Q: The target is a bacterial IS110 family transposase, possibly just one domain of it: MKFYIKQHKYYCSIDLHTRSMYVCILDSKSQVKFHKNIKTSPDALMKAIKPYLDDLVVAHVLPALGSRFL

The starting nanobody is: QVQLQESGGGLVQAGDSLRLSCAASGRTSSIGSMGWFRQAPGKEREFVAGILWRLGLTHYADFVKGRFTISRDNVKNTVYLQMNSLKPEDTAVYYCAAGSESAFSRKPEKFDYWGQGTQVTVSS

Predicted structure:
């Protein structure tokens, strides 16, 4: 599957809810770098991911809600 | 399969503003992120700004210091770079880039599609 997925340093998953979201950031070895429930806001998310912006894939559980949120 | 066309470059004076546009065509549903890079003569191509296509999250190179803003027009499949308070050191060819993943990256090799570039020249 190498042709469809590029290697990245960090991978972010988001479980998005109305008032909070559970943000998990893993490195390329699946080690947890961030794992917290934070306020549902673009500013809170950007603050959490800022240390990892060098090379970060961002995914979320509810894409349609994520689009409306942001 | 994705074509990118930049426009909006030109000659301006220090302190002026300029807005670059990048129109995407082709398999635009495959775009996960877009960004702007620039290259001055004799220098390597460097990251300026990036945007995640669906989430709208943005990030900027440190040298931008709030002077540039990246944005997206969902109707036109177009990304913009609003450049304010331009300085002579901003003189470069500006390139639009697109990648298939929803990912922040500052490295050119992580982007799959590139435009031909638009020249921005800032005189003092």

A: Every structure and change in binding described here is a computational prediction, not an experimental observation.

Q: Numbering each chain sequentially, what comes of changing the binder's threonine 58 to isoleucine and phenylalanine 104 to asparagine?

A: Thr58 grazes the target's Met46, while Phe104, in CDR3, nestles against target Ile49, Leu53, Leu56 and Val58. Predicted affinity falls, and no reliable pose emerges. Polar asparagine probably suits this hydrophobic patch poorly, though the two replacements cannot be separated.

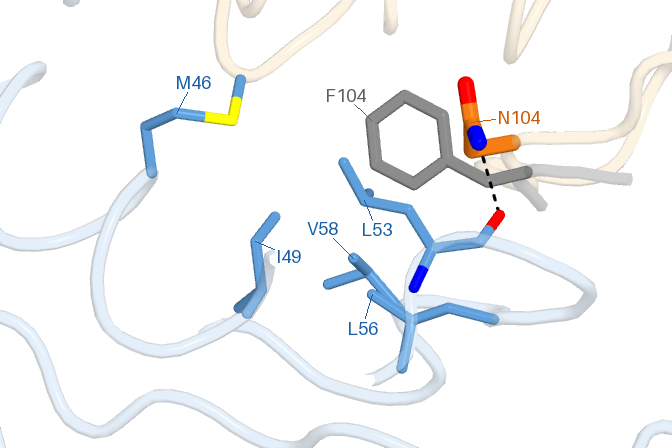
Phenylalanine 104 to asparagine near target Ile49, Leu53, Leu56 and Val58, with the old side chain gray, the new orange and target residues blue. The close-ups each come from a single predicted structure, whose polar contacts are dashed; the text goes by what most predictions agree on, which may be fewer bonds.

Q: What about serine 100 to proline?

A: This CDR3 serine only brushes target Lys6. The modelled interface deteriorates, leaving the binder's placement uncertain. Proline restricts the backbone and removes its amide hydrogen, which may disturb the loop.

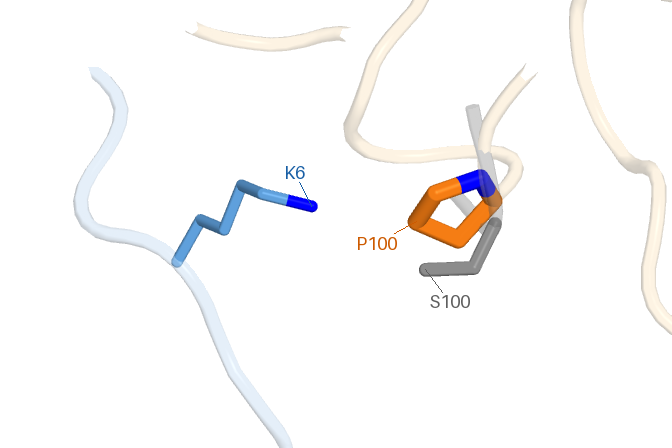
Serine 100 to proline, overlaid on the earlier pose beside target Lys6.

Q: And leucine 55 to alanine with serine 105 to threonine?

A: Leu55, in CDR2, rests on target Val58 and His60; Ser105 skims target Leu53, Asp54 and Asp55. The pair is predicted to be damaging, with no dependable pose. Alanine may be too short to cover that surface, but threonine could also contribute.

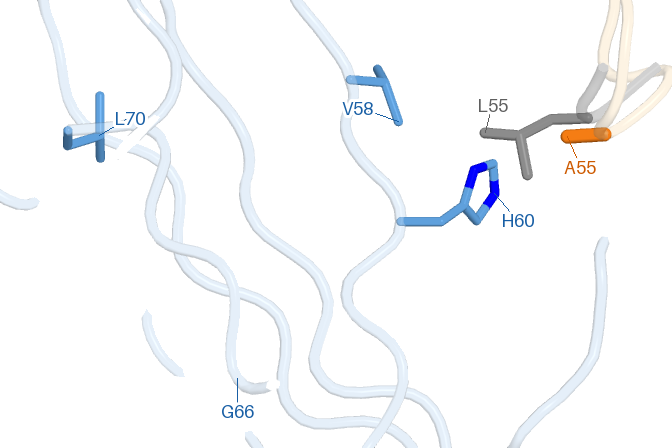
Leucine 55 to alanine near target Val58 and His60.

Q: How do serine 33 to alanine and lysine 110 to arginine fare?

A: Ser33, in CDR1, has no stable target contact. Lys110, in CDR3, hydrogen-bonds to the backbone of target Gln7 and forms a salt bridge with target Asp55. Predicted affinity falls although the charge is preserved, and no trustworthy pose is available to explain why.

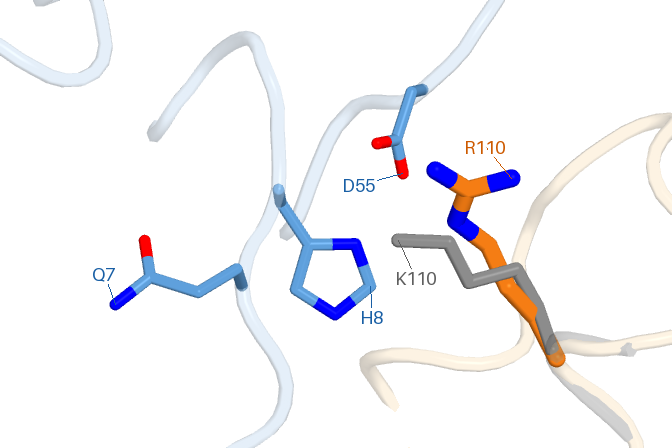
Lysine 110 to arginine, overlaid on the earlier pose near target Gln7, His8 and Asp55.

Q: What happens with serine 102 to arginine and serine 105 to methionine?

A: Ser102 hydrogen-bonds to the backbone of target Val58, and Ser105 makes only glancing contacts. The modelled interface improves, and both replacements enter the working design. Arg102 retains the hydrogen bonding and also leans on Val58, while Met105 reaches target His8. Either longer side chain may bury enough surface to offset CDR2 losing contact with target Val58 and Leu45.

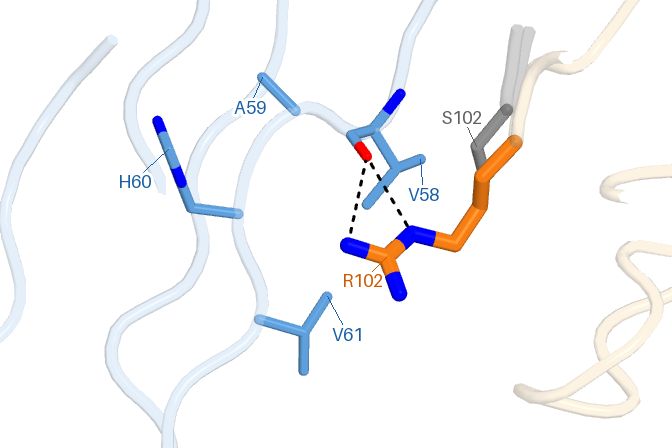
Serine 102 to arginine beside target Val58, Ala59, His60 and Val61.

Q: What does lysine 110 to tyrosine do?

A: Lys110 still links target Gln7 and Asp55. Predicted affinity falls sharply, and the binder has no convincing placement. Tyrosine cannot form the salt bridge, which may matter with the loop as it stands.

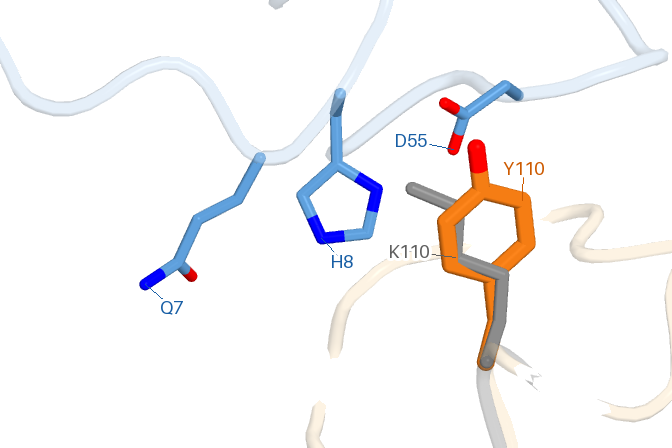
Lysine 110 to tyrosine, overlaid on the earlier pose near target Gln7, His8 and Asp55.

Q: And leucine 55 to methionine?

A: Leu55 now lies against target Val61. The replacement is predicted to be advantageous and is kept. Met55 touches the same valine, while binder Arg106 gains contact with target Leu53 and a backbone hydrogen bond to target Asp54. Flexible methionine may let the loops settle better.

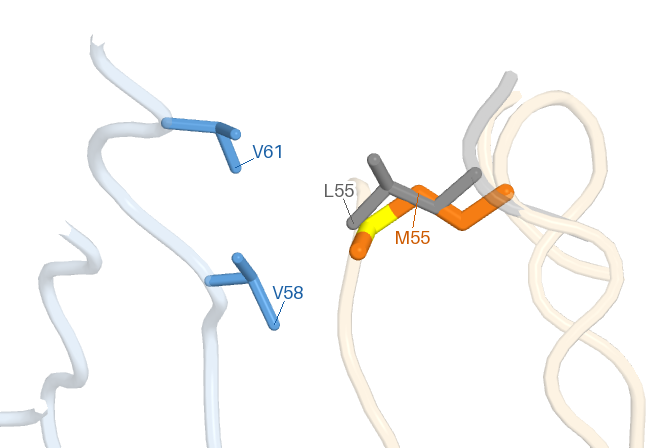
Leucine 55 to methionine near target Val58 and Val61.

Q: What follows from arginine 54 to glutamate?

A: This CDR2 arginine has no lasting partner on the target. Predicted affinity rises, so Glu54 joins the working design. It lies against target Arg68 and forms a salt bridge with it, and binder Met55 gains target Val58, Ser67 and Leu70. Reversing the charge plausibly draws CDR2 toward this positively charged helix.

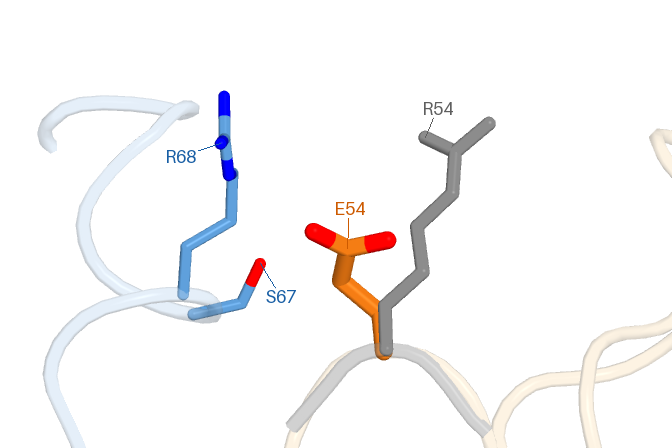
Arginine 54 to glutamate beside target Ser67 and Arg68.

Q: What about glycine 99 to tyrosine with phenylalanine 111 to tyrosine?

A: Neither CDR3 residue touches the target consistently. The modelled interface improves, and both are carried forward. Tyr99 lies against target Lys6 and His8, hydrogen-bonding to the histidine in place of binder Glu101. Binder Ser100 gains a hydrogen bond to Lys6, and Met105 shifts to target Asp55. Tyr111 makes no steady contact, so Tyr99 is the likelier contributor, though neither is tested alone.

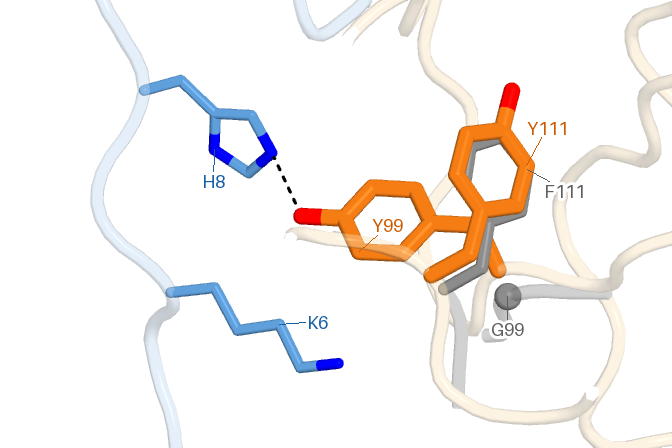
Glycine 99 to tyrosine and phenylalanine 111 to tyrosine, with target Lys6 and His8.

Q: How does this design take threonine 58 to alanine with lysine 110 to tyrosine?

A: Thr58 grazes target Met46, and Lys110 holds target Gln7 and Asp55. The pair is predicted to be tolerated, but is not adopted. Ala58 still grazes Met46. Tyr110 gives up the salt bridge, keeps a bond to Gln7 and engages target Lys6 and His8, while binder Ser100 and Glu101 lose contacts there. The intervening replacements may have made the lysine less necessary.

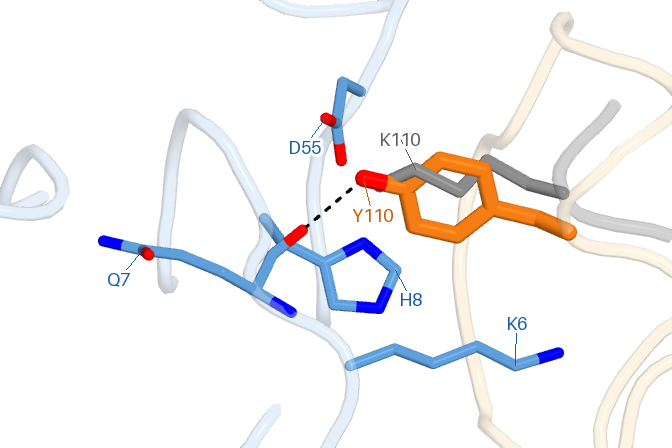
Lysine 110 to tyrosine among target Lys6, Gln7, His8 and Asp55.

Q: And glutamate 109 to serine with lysine 110 to tyrosine?

A: Glu109 has no regular target contact, unlike Lys110 with its two partners. Predicted affinity is about level, and the working design stands. Ser109 brushes target Lys6, and Tyr110 again engages target Lys6, Gln7 and His8. Binder Glu101 gains target Lys2 and Tyr4, but Tyr99 and Ser100 lose Lys6, so gains and losses may cancel.

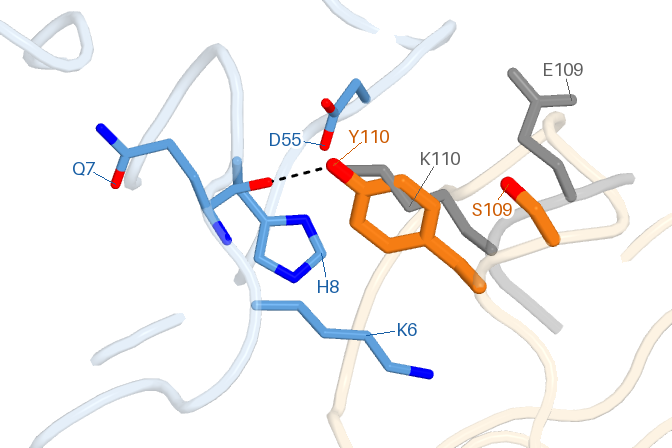
Lysine 110 to tyrosine and glutamate 109 to serine near target Lys6, Gln7, His8 and Asp55.

Q: What about glutamate 109 to serine alone?

A: With Glu109 making no steady contact, there is nothing direct to lose. The modelled interface is about as good as before, and the replacement is left out. Ser109 is equally unengaged. Salt bridges from binder Lys107 to target Asp54 and binder Lys110 to target Asp55 disappear, suggesting neither is essential here.

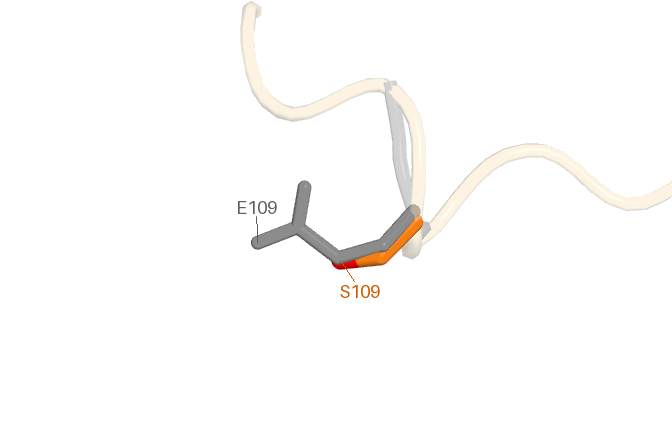
Glutamate 109 to serine, with no target residue close enough to draw.

Q: And serine 33 to alanine with lysine 110 to tyrosine?

A: Ser33 stays clear of the target, while Lys110 bonds to target Gln7 and Asp55. This step is predicted to be tolerated, and the working design is unchanged. Ala33 makes no contact either. Tyr110 engages target Lys6, Gln7 and His8 as binder Ser100 and Glu101 lose contacts with Lys6, apparently another even trade.

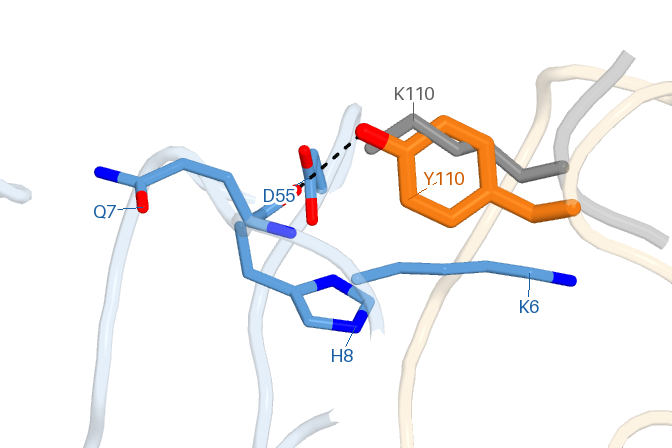
Lysine 110 to tyrosine beside target Lys6, Gln7, His8 and Asp55.

Q: What comes of alanine 103 to methionine?

A: Ala103 sits against target Val57. The modelled interface deteriorates severely. Met103 touches more of the target, adding His8, Asp55 and Leu56, but CDR2 loses packing against target Ser67, Arg68 and Leu70. The extra bulk probably shifts the binder, trading better contacts for poorer ones.

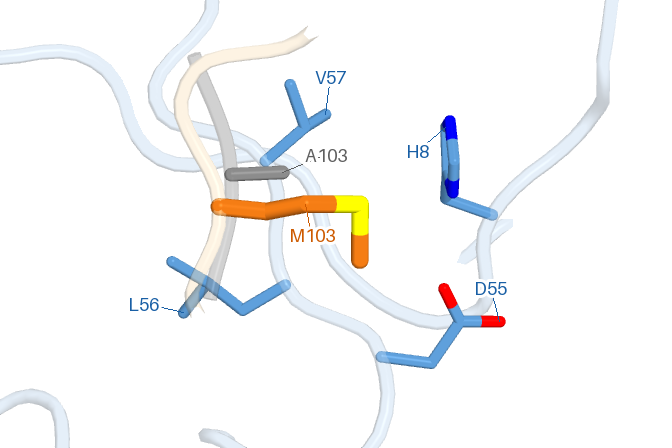
Alanine 103 to methionine among target His8, Asp55, Leu56 and Val57.

Q: How about arginine 102 to lysine?

A: Arg102 leans on target Val58 and hydrogen-bonds to its backbone. Predicted affinity falls steeply. Lys102 keeps only the bond between backbones, and CDR2 loses packing against target Ser67 and Arg68. Arginine's shape and hydrogen bonding seem to matter more than its charge.

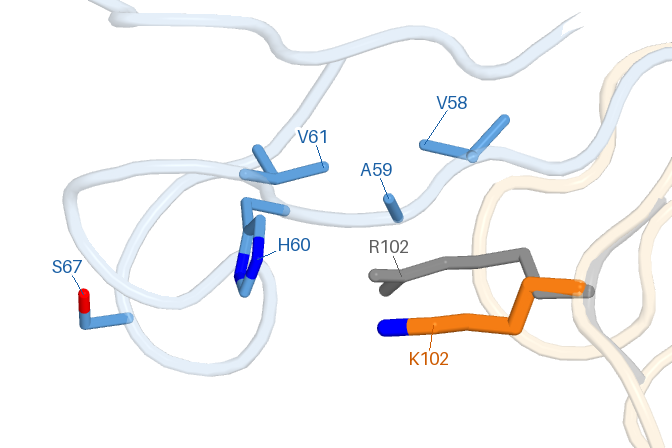
Arginine 102 to lysine near target Val58, His60, Val61 and Ser67.

Q: And threonine 58 to alanine with glutamate 109 to serine?

A: Thr58 just reaches target Met46, and Glu109 has no steady partner. Predicted affinity is essentially unchanged, and neither replacement is kept. The new residues are just as peripheral, and binder Lys107 lets go of target Asp54 at little apparent cost.

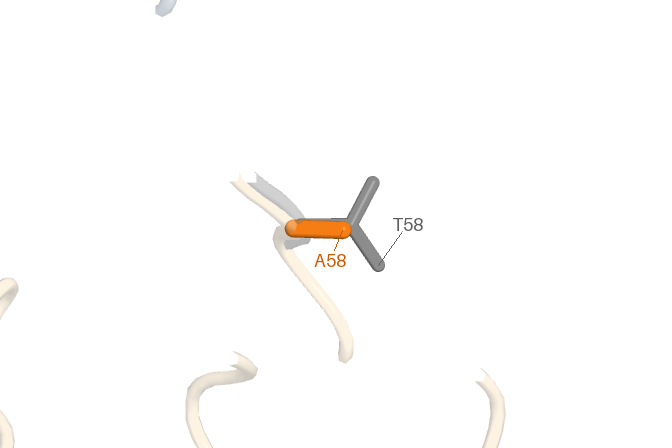
Threonine 58 to alanine, with no target residue near enough to show.

Q: What do glutamate 54 to lysine and arginine 106 to histidine do?

A: Glu54 now hydrogen-bonds to target Ser67 and rests on Arg68; Arg106 lies along target Leu53 and Asp54. The pair is predicted to be damaging. His106 preserves those contacts, but Lys54 has none, and binder Lys107 loses its salt bridges to target Asp54 and Asp55. Repulsion between Lys54 and Arg68 would fit the earlier result at this position, although histidine may share the blame.

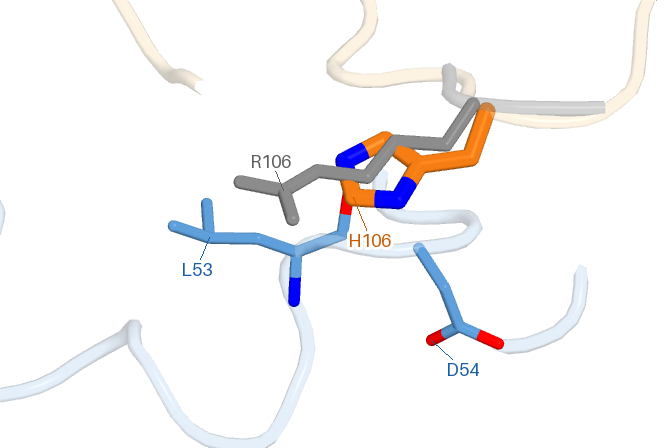
Arginine 106 to histidine beside target Leu53 and Asp54.

Q: What about leucine 57 to glycine with glutamate 101 to glutamine?

A: Leu57, in CDR2, covers target Pro42 and Met46. Glu101 lies against target Lys6 and His8 and hydrogen-bonds to the lysine's backbone. The modelled interface deteriorates badly. Gly57 makes no stable contact, and Gln101 has only a hydrogen bond to His8. Lost hydrophobic cover, lost negative charge near Lys6, or both could be responsible.

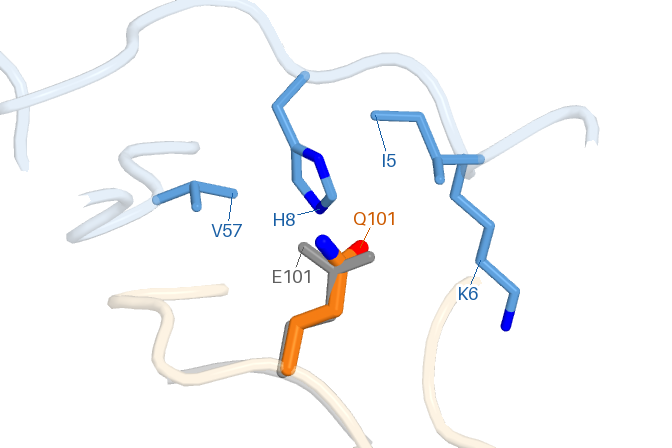
Glutamate 101 to glutamine near target Ile5, Lys6, His8 and Val57.

Q: And leucine 57 to isoleucine with aspartate 112 to glycine?

A: Leu57 rests on target Pro42 and Met46, and Asp112 forms a salt bridge with target Lys6. Predicted affinity falls. Ile57 only skims target Leu45 and Met46, Gly112 is unengaged, and binder Tyr99 loses Lys6. Isoleucine's different branching and the missing charge are both plausible causes.

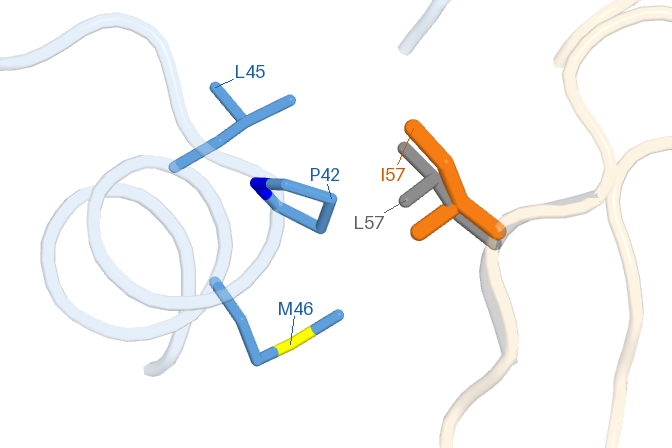
Leucine 57 to isoleucine near target Pro42, Leu45 and Met46.

Q: Which design is best overall?

A: The one from step nine, carrying Glu54, Met55, Tyr99, Arg102, Met105 and Tyr111. Its predicted affinity is far above the starting design's, and its interface is modelled with confidence.

Its sequence is: QVQLQESGGGLVQAGDSLRLSCAASGRTSSIGSMGWFRQAPGKEREFVAGILWEMGLTHYADFVKGRFTISRDNVKNTVYLQMNSLKPEDTAVYYCAAYSERAFMRKPEKYDYWGQGTQVTVSS

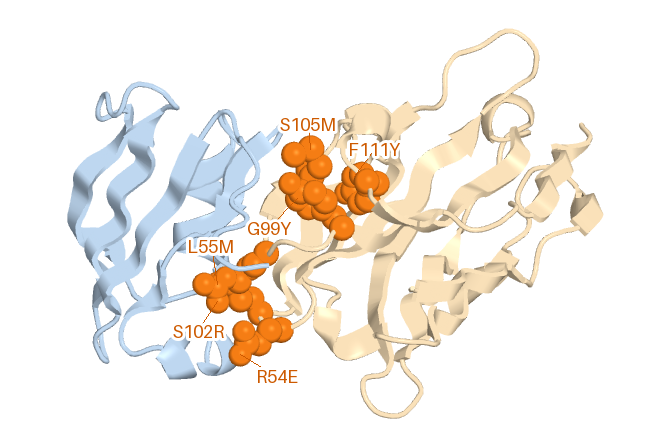
The final complex, with the target pale blue, the binder pale orange and side chains that differ from the start as orange spheres.

Q: What does this target want from a binder?

A: The predictions favor a CDR3 that pairs its backbone with the target's strand at Leu56 and Val58. Along that stretch, the binder does best with arginine at 102, a small residue at 103, and phenylalanine at 104 against the hydrophobic patch around target Ile49 and Leu53.

Target Lys6 and His8 are met by the binder's Tyr99, Ser100 and acidic Glu101 and Asp112. Binder Arg106, Lys107 and Lys110 face target Asp54 and Asp55, though individual salt bridges there appear dispensable in the final design. In CDR2, the predictions favor glutamate at 54 near target Arg68, methionine at 55 against target Val58 and Leu70, and leucine at 57 over target Pro42 and Met46.

Binder positions 33, 58 and 109 accept the small residues tried, while tyrosine at 110 depends on its surroundings. The predictions argue against proline at 100, lysine at 102 and bulk at 103. Less certainly, since these come from paired replacements, they also disfavor positive charge at 54, shortened side chains at 55 or 57, a polar residue at 104, and removing the acids near target Lys6.